# A nanobody against a helical face of a TIGR00153 family protein

The starting design was a nanobody (VHH) that lay across a helical surface of its target, a bacterial TIGR00153 family protein, and touched it with all three CDR loops. Every structure and outcome described here was computed, and none was measured in a laboratory.

Target sequence: MTLRRILKTRTGIEKEIENFLNQVSQSGLIFNQGITTFFESNGDKFERLLQQMIDTEHRADRLRRSIEDHLYRKTLIPESRGDVLRMIETMDSLLGKFKGAMYQLYIEKPAIPQSLAAGVKSLSDNVVNSVEALTLSVRAYFTDINKVADHLHKVSFWEKEADVVSTQLQLEIFNNEQFELSQKMQLRDIIRRIEDISNQAEDVADSLSIYVIKRSL

Starting nanobody: DVQLVESGGGLVQPGGSLRLSCAASGFTINRKRMGWFRQAPGKEREFIGAILRRSDPTFYAVSEKGRFTISRDNSKNTLYLQMNSLRPEDTAVYYCAALRILWPRAPDADYWGQGTLVTVSS

The predicted pose of the binder on its target:
Amino acid sequence: MTLRRILKTRTGIEKEIENFLNQVSQSGLIFNQGITTFFESNGDKFERLLQQMIDTEHRADRLRRSIEDHLYRKTLIPESRGDVLRMIETMDSLLGKFKGAMYQLYIEKPAIPQSLAAGVKSLSDNVVNSVEALTLSVRAYFTDINKVADHLHKVSFWEKEADVVSTQLQLEIFNNEQFELSQKMQLRDIIRRIEDISNQAEDVADSLSIYVIKRSL
Amino acid sequence: DVQLVESGGGLVQPGGSLRLSCAASGFTINRKRMGWFRQAPGKEREFIGAILRRSDPTFYAVSEKGRFTISRDNSKNTLYLQMNSLRPEDTAVYYCAALRILWPRAPDADYWGQGTLVTVSS
């Protein structure tokens, strides 16, 4: 009995997984807008975006719990159930990382020079693209396993692009003699937190590859 | 200017052990998924296992059943394959590879080594 066939006989689960993945995609879009809004110095709009992120995270959490409940009540082989649960859990943690990065900006209100704005926006774009490629990989895992590999290549591509931009930003930060050390450390921490989202997206992608291999053996 | 060089192959008796090395240059091995493969005469190349980026999780093909262990030494930029309880059917050319992604049927490697021959016979 294939995973796809089991999920189709439980039509509510397939729809919940798709809705859950839509929340992950939405969190990326909100994060990109948050970064842009941060450099526009619009605190009220930033707070509204942060609230939207919190609401998205709550919706994703409810969907994850419902998916878990349905999977425990079904005929899936225990190992396959564990794989799907881990996949959903690690995808949910990516959304939490988007929220955490926005909270850091909200709490610290760092003085990030406009000269870094293009780089930070580029980093955000690359990170969001890696997460979006990952959501496409997860969709393919449930619908057309032969297409998973193409999306995994894109996750790797966008993670490498994020790493390049992050390194360039960190070099610019630490080469600026006008910054105090505490400011350099704060800015580096922010850059690393944003970049780490794409690193985790690639870690989830590696786990997905293992789940595919297990179904093929 | 990337290079992977396997070493440590040779003749070994059934039940013996052997450690293969894969020295990498041109990149840092803990930034890549690294894998081991083998190709027996007249057969297709077979996946043995891989070690993931930055973390230590390893993944092995089910057929190996705990006889093989993959490890790395980041200070030497070298990947290892420890093979124990060797059997004649383990006779093959062994390859290391730097993988772009883990994928079961079409290995997608950025780089391959030239291979090292392991012969298991009495």
């Amino acid at each position: 009995m294939t995973l796809r066939r089991i999920l189709k006989t439980r039509t509510g689960i397939e729809k919940e997984i798709e809705n859950f993945l839509n929340q992950v995609s939405q969190s990326g879009l909100i994060f990109n807008q948050g970064i842009t809004t941060f450099f526009e110095s619009n605190g009220d709009k930033f707070e509204r975006l942060l609230q939207q992120m919190i609401d998205t995270e709550h919706r994703a959490d409810r969907l994850r719990r419902s998916i878990e409940d349905h999977l425990y009540r079904k005929t899936l082989i225990p190992e396959s159930r564990g794989d799907v649960l881990r996949m959903i859990e690690t995808m949910d943690s990516l959304l939490g990382k988007f929220k955490g990065a926005m909270y850091q900006l909200y709490i610290e209100k760092p003085a990030i020079p406009q000269s870094l704005a293009a780089g930070v926006k580029s980093l955000s774009d690359n990170v969001v693209n890696s997460v979006e490629a990952l959501t496409l990989s997860v969709r393919a895992y449930f619908t057309d396993i032969n297409k998973v590999a193409d999306h995994l290549h894109k996750v790797s591509f966008w993670e490498k692009e994020a790493d390049v931009v992050s390194t360039q930003l960190q070099l610019e930060i630490f080469n600026n003699e006008q910054f105090e050390l505490s400011q350099k450390m704060q800015l580096r921490d922010i850059i690393r937190r944003i970049e780490d989202i794409s690193n985790q997206a690639e870690d989830v992608a590696d786990s997905l590859s293992i789940y595919v291999i297990k179904r093929s053996l | 200017d990337v290079q992977l060089v396997e070493s440590g192959g040779g003749l070994v008796q059934p039940g013996g052990s052997l450690r293969l090395s894969c020295a990498a240059s041109g990149f840092t091995i803990n930034r890549k998924r690294m894998g081991w493969f083998r190709q027996a005469p007249g057969k297709e190349r077979e996946f043995i296992g891989a070690i993931l980026r930055r973390s230590d999780p390893t993944f092995y093909a089910v057929s190996e059943k705990g006889r093989f262990t993959i490890s790395r030494d980041n200070s030497k930029n070298t990947l290892y394959l420890q093979m124990n309880s060797l059997r004649p059917e383990d006779t093959a050319v062994y390859y290391c590879a730097a993988l772009r992604i883990l994928w079961p049927r079409a290995p997608d490697a950025d780089y391959w080594g030239q291979g090292t021959l392991v012969t298991v016979s009495s």

Residues are numbered sequentially along each chain, without an antibody numbering scheme. At one side of the interface, the nanobody's Arg31 and Arg33 in CDR1 and Arg53 and Arg54 in CDR2 formed salt bridges with an acidic patch on the target, made of Glu159, Asp163, Glu202, Asp203 and Asp206. The nanobody's Lys32 sat close to a like charge, target Lys160.

At the other side, CDR3 residues 100 to 104 and Phe59 of CDR2 covered a largely hydrophobic target surface that included Ala149, Leu152, Ile210, Val212 and Ile213. Each design below was made from, and compared with, the best one so far, called the template. The starting nanobody was the first template.

## 1. Ile101Thr/Trp103Leu

Two hydrophobic CDR3 residues were made smaller. Ile101 had rested on target Ala149, Leu152 and His153, and Trp103 on Val148, Ala149, Leu152 and Val212. The design was predicted to bind worse and could not be placed reliably on the target. Lost nonpolar surface was a plausible cause, though neither mutation could be singled out.

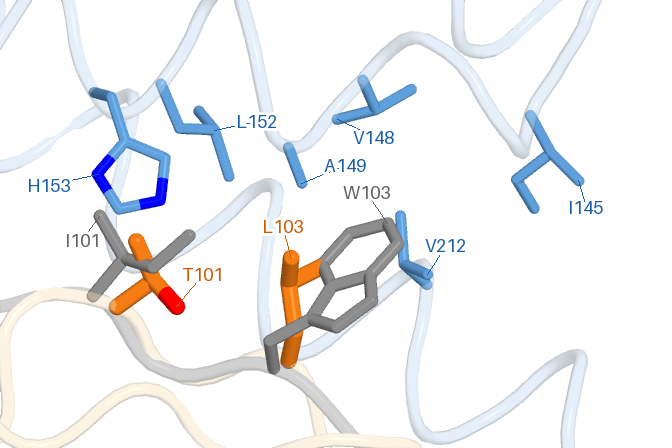
Ile101Thr/Trp103Leu laid onto the template's pose, with old side chains in gray, new ones in orange and target residues, including Ala149, Leu152 and Val212, in blue. Only one of the repeated predictions is pictured each time, with dashes for its possible hydrogen bonds; only those that persist from model to model count as bonds in the text.

## 2. Arg33Tyr/Pro104Lys

Arg33 in CDR1 had formed salt bridges with target Glu202 and Asp206, while Pro104 in CDR3 had leaned on target Ile213. Replacing both was computed to be unfavorable, and no dependable pose emerged. Tyrosine cannot supply arginine's positive charge, and lysine brings a charge to a nonpolar contact, so either could have contributed.

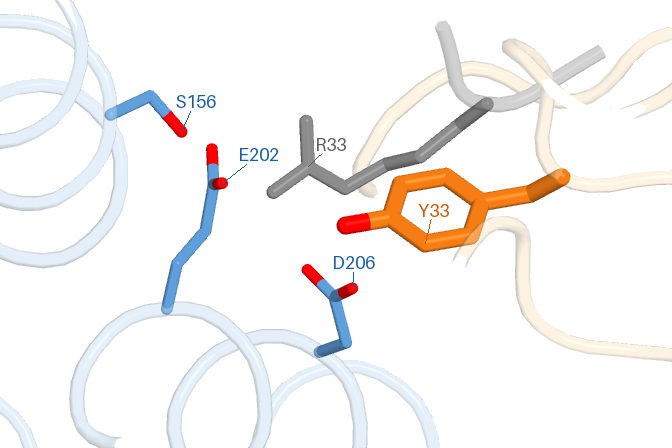
Arg33Tyr with target Ser156, Glu202 and Asp206.

## 3. Pro104Gly

This mutation removed the proline ring that had touched target Ile213. It was predicted to destabilize the complex. The binding geometry became uncertain, leaving no contacts to explain the result, although glycine may have allowed this version of CDR3 to adopt less suitable shapes.

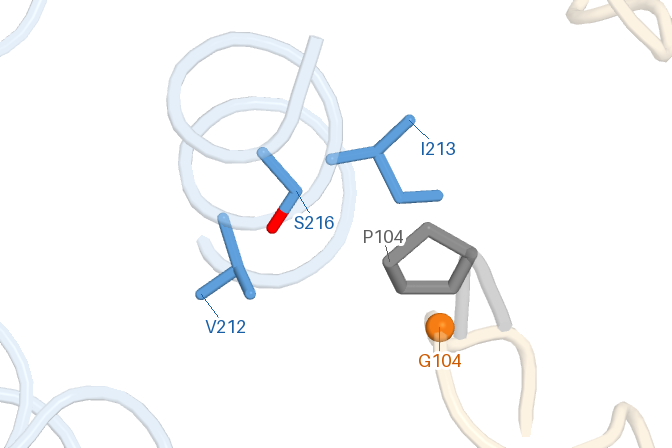
Pro104Gly with target Val212, Ile213 and Ser216.

## 4. Arg33Ser/Phe59Asp

Serine replaced the arginine paired with target Glu202 and Asp206, and aspartate replaced the CDR2 phenylalanine lying on target Ile210 and Ile213. The design was inferior by the score and had no well-defined pose. Removing a positive charge from the acidic patch and setting a carboxylate against two isoleucines were both likely costs.

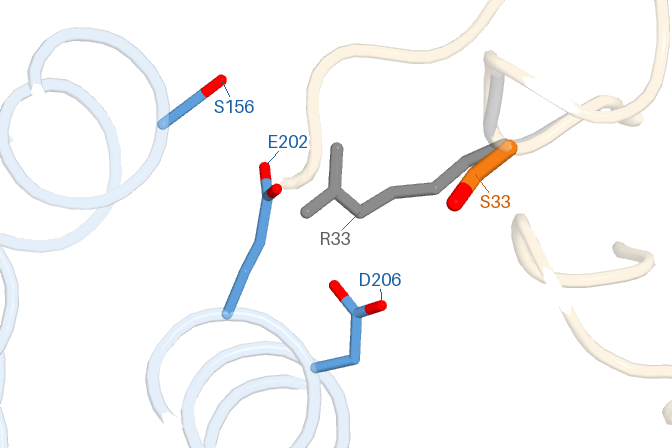
Arg33Ser laid onto the template's pose, with target Ser156, Glu202 and Asp206.

## 5. Ile101Leu

Ile101, in contact with target Ala149, Leu152 and His153, was exchanged for its isomer. Worse binding was predicted, with no trustworthy placement of the nanobody. Because leucine is equally large and similarly hydrophobic, the result suggested that side-chain shape mattered here.

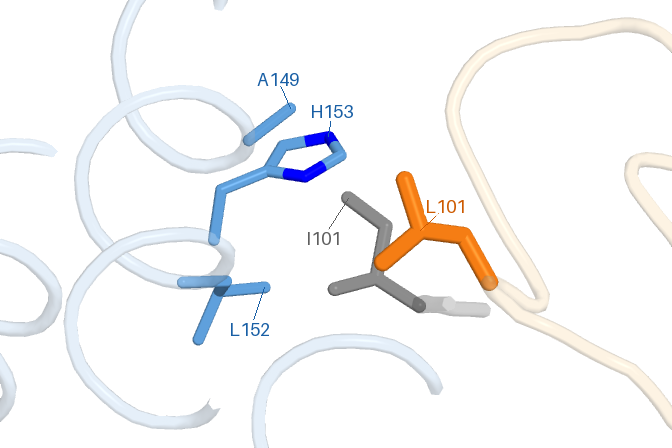
Ile101Leu with target Ala149, Leu152 and His153.

## 6. Ile101Thr/Asp108Glu

Both of these CDR3 residues had touched target His153, Ile101 by packing and Asp108 by a hydrogen bond as well. The pair of mutations was computed to be unfavorable and left the pose unresolved. A more polar residue at 101 or a longer acid at 108 might have spoiled the fit around the histidine.

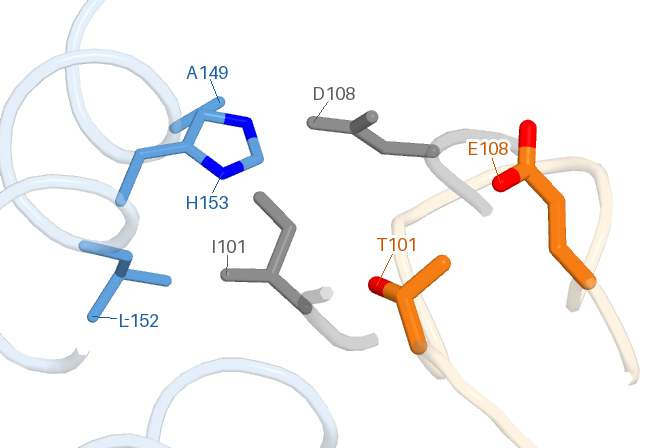
Ile101Thr/Asp108Glu with target Ala149, Leu152 and His153.

## 7. Pro57Thr/Arg100Ile

Pro57 in CDR2 had made no lasting contact with the target, whereas Arg100 in CDR3 had lain against target His153. The double mutant was predicted to bind better and became the template. Ile100 kept the histidine contact, and Thr57 gained no steady partner. The contacts therefore did not explain the improvement or show which mutation produced it.

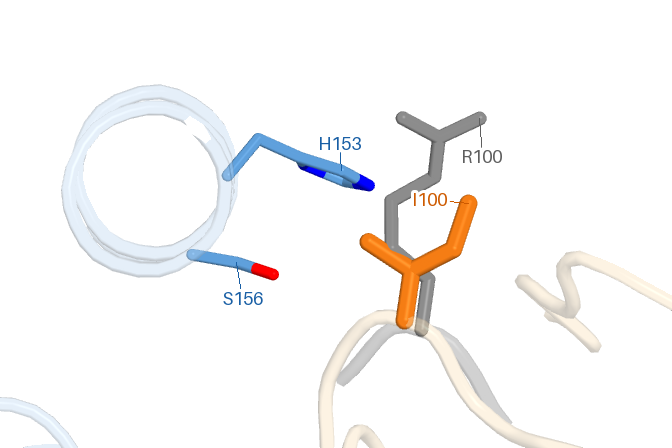
Arg100Ile with target His153 and Ser156.

## 8. Arg31Lys/Ile101Val

Two conservative mutations altered Arg31, which had formed a salt bridge with target Asp163, and Ile101, seated on target Ala149, Leu152 and His153. Together they were predicted to destabilize the complex, and no reliable pose was found. Valine, one carbon smaller, may have underfilled the site, but lysine's shorter reach could also have mattered.

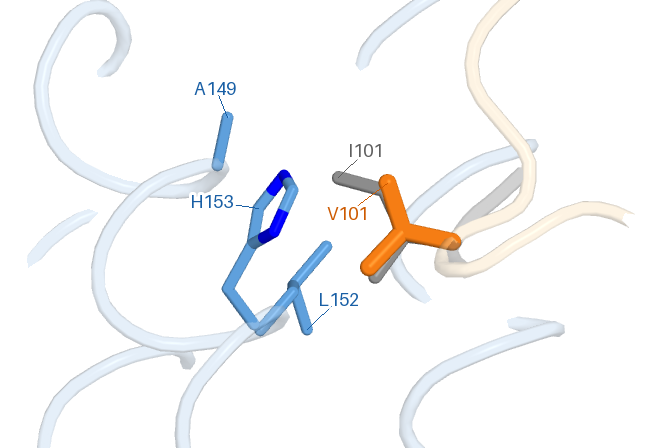
Ile101Val with target Ala149, Leu152 and His153.

## 9. Pro104Gly

The proline against target Ile213 was again changed to glycine, now alongside Thr57 and Ile100. This design was far inferior by the score. Its position on the target was uncertain, so the loss of the ring's packing or of its backbone restraint remained only a possible explanation.

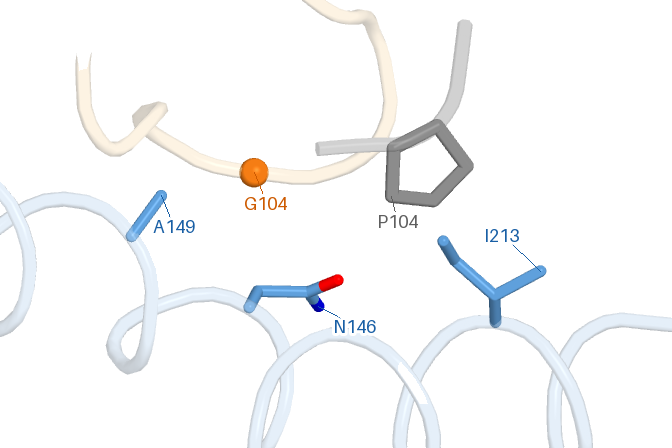
Pro104Gly laid onto the template's pose, with target Asn146, Ala149 and Ile213.

## 10. Ile101Thr

Threonine replaced the isoleucine on target Ala149, Leu152 and His153, with no accompanying mutation. The design was predicted to bind far worse and yielded no convincing pose. Threonine keeps the beta branch but is smaller and carries a hydroxyl, which probably suited this mostly nonpolar site poorly.

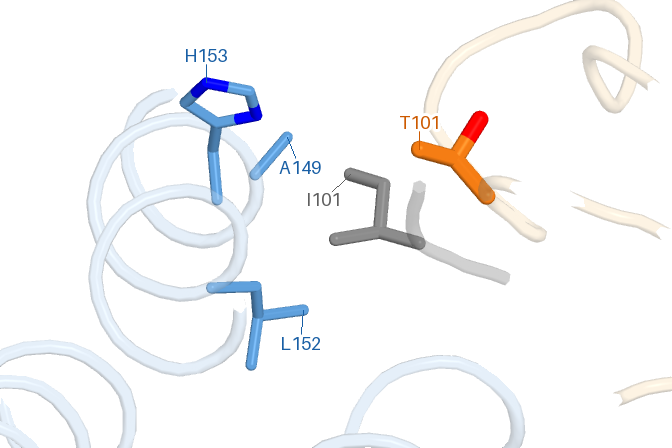
Ile101Thr with target Ala149, Leu152 and His153.

## 11. Trp103Leu/Pro104Gly

Trp103 had spanned target Val148, Ala149, Leu152 and Val212, and its neighbor Pro104 had touched Ile213. Mutating both left predicted binding about the same, and the template was retained.

Leu103 contacted target Ala149, Leu152, Ser209, Val212 and Ile213. Gly104 had no steady partner, and the nanobody's Leu102 lost its backbone hydrogen bond to target Ser209. Comparison with design 9 showed that Leu103 offset the cost of glycine in this template, perhaps by taking over the contact with Ile213.

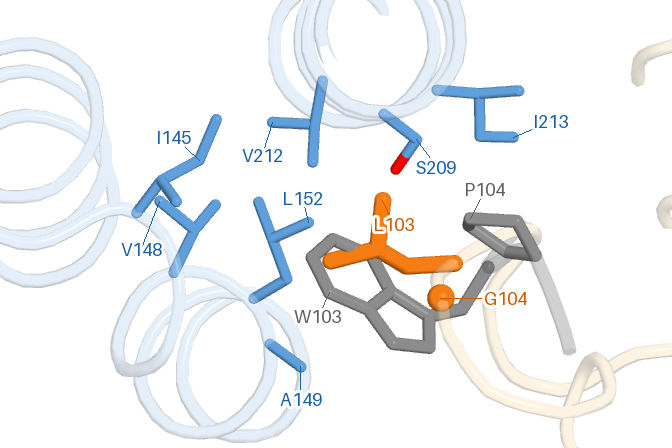
Trp103Leu/Pro104Gly with target residues including Ala149, Leu152, Ser209, Val212 and Ile213.

## 12. Ile100Arg/Pro107Ala

Ile100, resting on target His153, was returned to arginine, and Pro107, a CDR3 residue without a steady target contact, became alanine. The combination was computed to be favorable and was carried forward, together with Thr57.

Arg100 lay against His153, while Ala107 found no lasting partner. Elsewhere, Leu102 gained contact with target Asp206, and Trp103 with target Ser209. Removing the proline may have let the loop settle differently, but the effects of the two mutations were not separated.

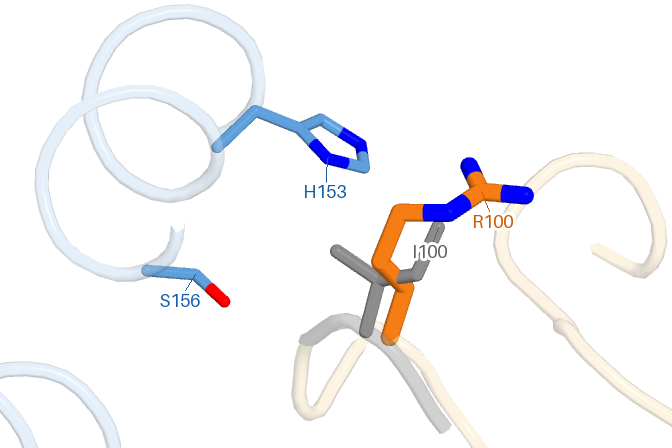
Ile100Arg with target His153 and Ser156.

## 13. Pro104Gly

Pro104 still touched target Ile213 in the template carrying Thr57, Arg100 and Ala107, and was once more replaced by glycine. The mutation was predicted to stabilize the complex, making this design the new template.

Gly104 only grazed target Ile213 and Leu217, and Leu102 lost its contact with target Asp206. However, Phe59 reached target Lys214, and two framework residues engaged target Leu217: Phe47 by packing, and Val62 by a hydrogen bond between the two backbones. Removing the ring apparently let the body of the nanobody settle closer. Since the same mutation had been unfavorable in designs 3 and 9, its benefit depended on the surrounding sequence.

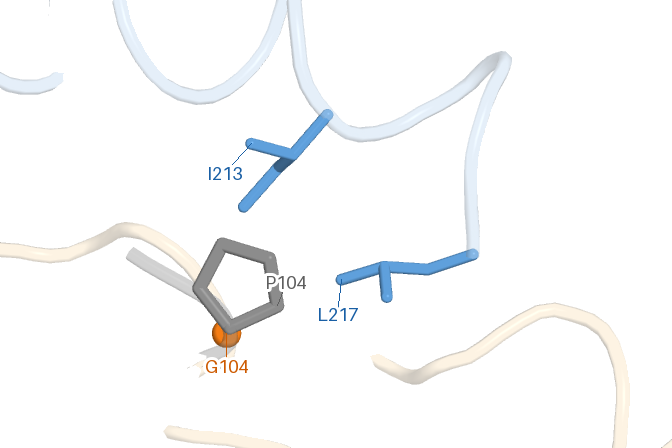
Pro104Gly with target Ile213 and Leu217.

## 14. Trp103His

Histidine replaced a tryptophan that now covered target Val148, Ala149, Leu152, Ser209, Val212 and Ile213. Far worse binding was predicted. His103 retained only the contact with Ala149. The Phe47 contact and Val62 hydrogen bond to target Leu217 disappeared, as did a backbone hydrogen bond from Arg100 to target Ser156. The smaller, more polar ring seemed unable to span the hydrophobic surface.

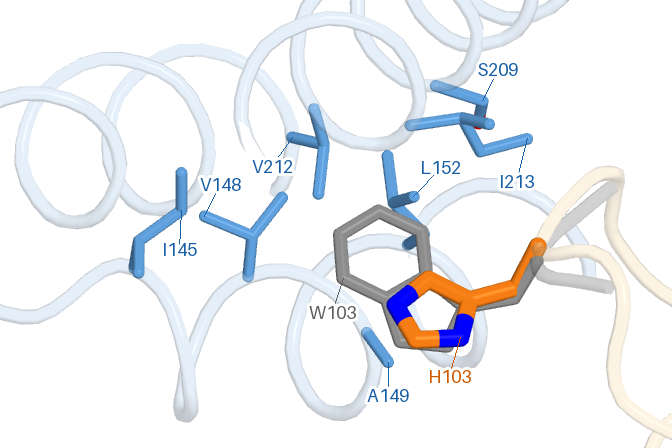
Trp103His with target residues including Val148, Ala149, Leu152 and Val212.

## 15. Trp103Phe

The same tryptophan, stretching from target Val148 across to Ile213, was changed to phenylalanine. This was computed to be strongly unfavorable. Phe103 held target Ala149, Leu152 and Val212 but missed the rest. Phe47 packing and the Val62 hydrogen bond at target Leu217 were again lost, and Leu102 left target Ile213. A nonpolar aromatic ring was evidently insufficient without the indole's reach or shape.

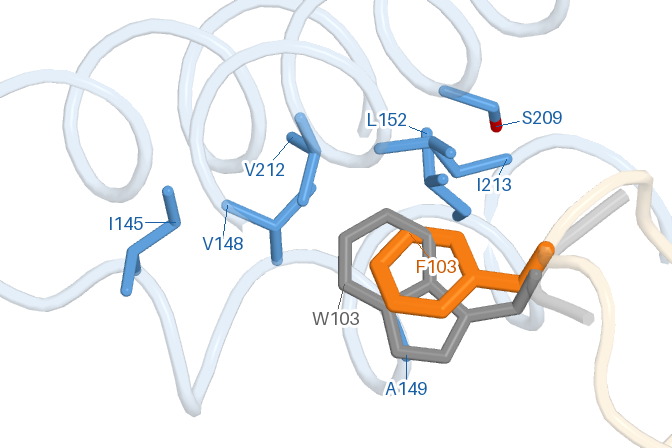
Trp103Phe with target residues including Val148, Ala149, Leu152, Val212 and Ile213.

## 16. Phe59Trp/Trp103Phe

Two aromatic residues traded identities. Phe59 had lain along target Ile210, Ile213, Lys214 and Leu217, and Trp103 on the patch around target Leu152 and Val212. By the score, the design was far inferior.

Trp59 touched only Ile213, while Phe103 reached Ala149, Leu152, Ser209 and Val212. The nanobody's Phe47 and Val62 both parted from Leu217. Extra bulk at 59 did not compensate for the smaller ring at 103, and its own effect remained unclear.

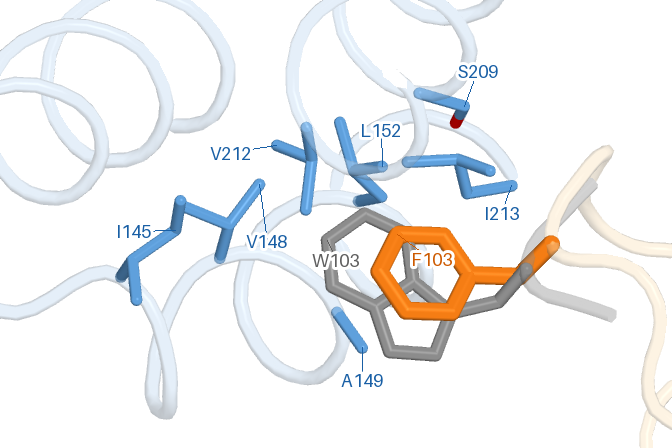
Trp103Phe with target residues including Ala149, Leu152, Ser209 and Val212.

## 17. Lys32Asp/Leu102Asn

Lys32 in CDR1 had no steady target contact in this template. Leu102 had packed against target Ser209, Ile210 and Ile213, with a backbone hydrogen bond to the serine. The mutations were predicted to destabilize the complex greatly, and the nanobody could not be positioned with confidence. A polar amide among isoleucines was one plausible cause, and added negative charge near the acidic patch was another.

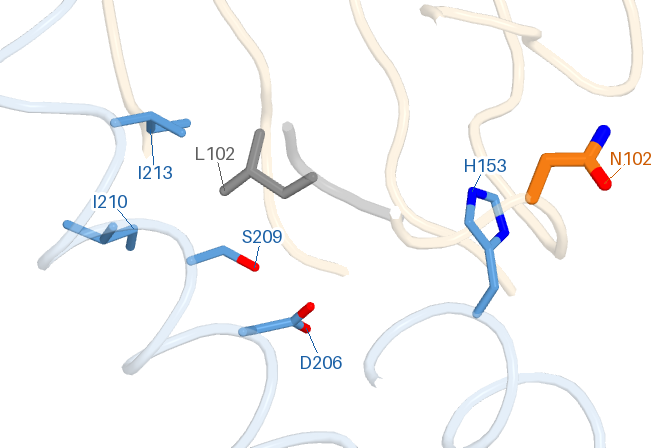
Leu102Asn laid onto the template's pose, with target residues including Ser209, Ile210 and Ile213.

## 18. Gly104Leu

A leucine side chain was added where glycine had only brushed target Ile213 and Leu217. The design was predicted to bind far worse. Leu104 did pack against Ile213, but Phe59 lost target Lys214, and the Phe47 contact and Val62 hydrogen bond to target Leu217 vanished. These were the contacts gained in design 13, suggesting that bulk at 104 propped the framework away from the target.

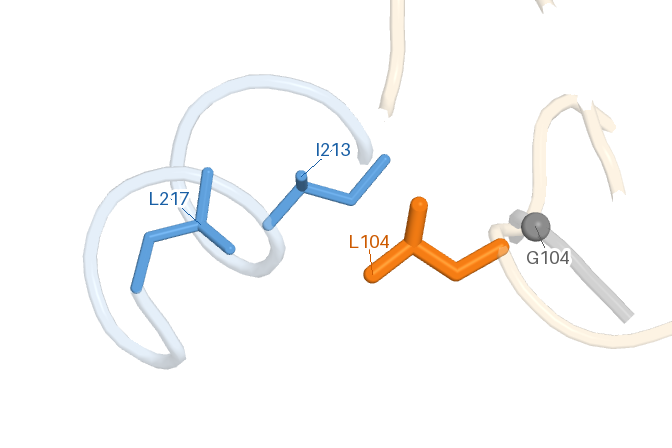
Gly104Leu with target Ile213 and Leu217.

## The final design and what the target favors

Design 13 was the best overall. It differed from the start by Pro57Thr/Pro104Gly/Pro107Ala and was predicted to bind far better, with a confidently modelled interface.

Final nanobody: DVQLVESGGGLVQPGGSLRLSCAASGFTINRKRMGWFRQAPGKEREFIGAILRRSDTTFYAVSEKGRFTISRDNSKNTLYLQMNSLRPEDTAVYYCAALRILWGRAADADYWGQGTLVTVSS

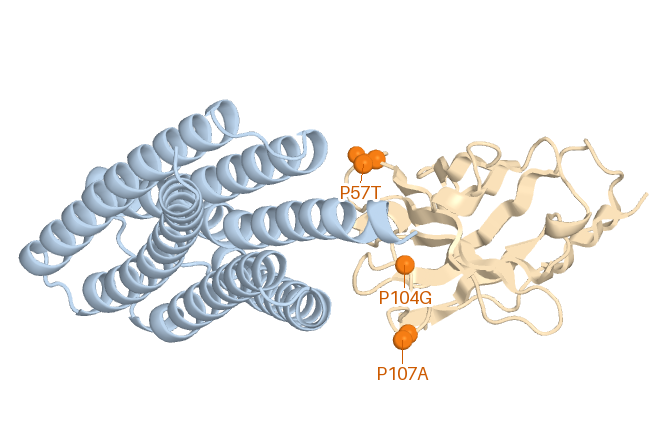
The whole final complex, with the target in pale blue, the nanobody in pale orange and the side chains that differ from the start as orange spheres.

The predictions favored a closely fitted hydrophobic core in CDR3. Isoleucine at 101 suited target Ala149, Leu152 and His153, and every design that replaced it fared worse. Tryptophan at 103 was much preferred to histidine or phenylalanine, although leucine was tolerated alongside Gly104 in an earlier template. Leu102 and Phe59 extended the nonpolar cover over target Ile210 and Ile213.

Around this core, the favored design presented Arg33, Arg53 and Arg54 to target Glu202, Asp203 and Asp206, and Asp108 to target His153. Either arginine or isoleucine at 100 could rest on that histidine. Support for the side chains at 33, 59, 102 and 108 came only from modelled contacts and double mutants, and positions 53 and 54 were never varied.

At 104, the predictions favored glycine once Thr57, Arg100 and Ala107 were present, a combination in which framework Phe47 and Val62 reached target Leu217. They argued against adding bulk at 104 in that setting, shrinking the aromatic ring at 103, placing polar groups on the hydrophobic surface, or withdrawing positive charge from the acidic patch.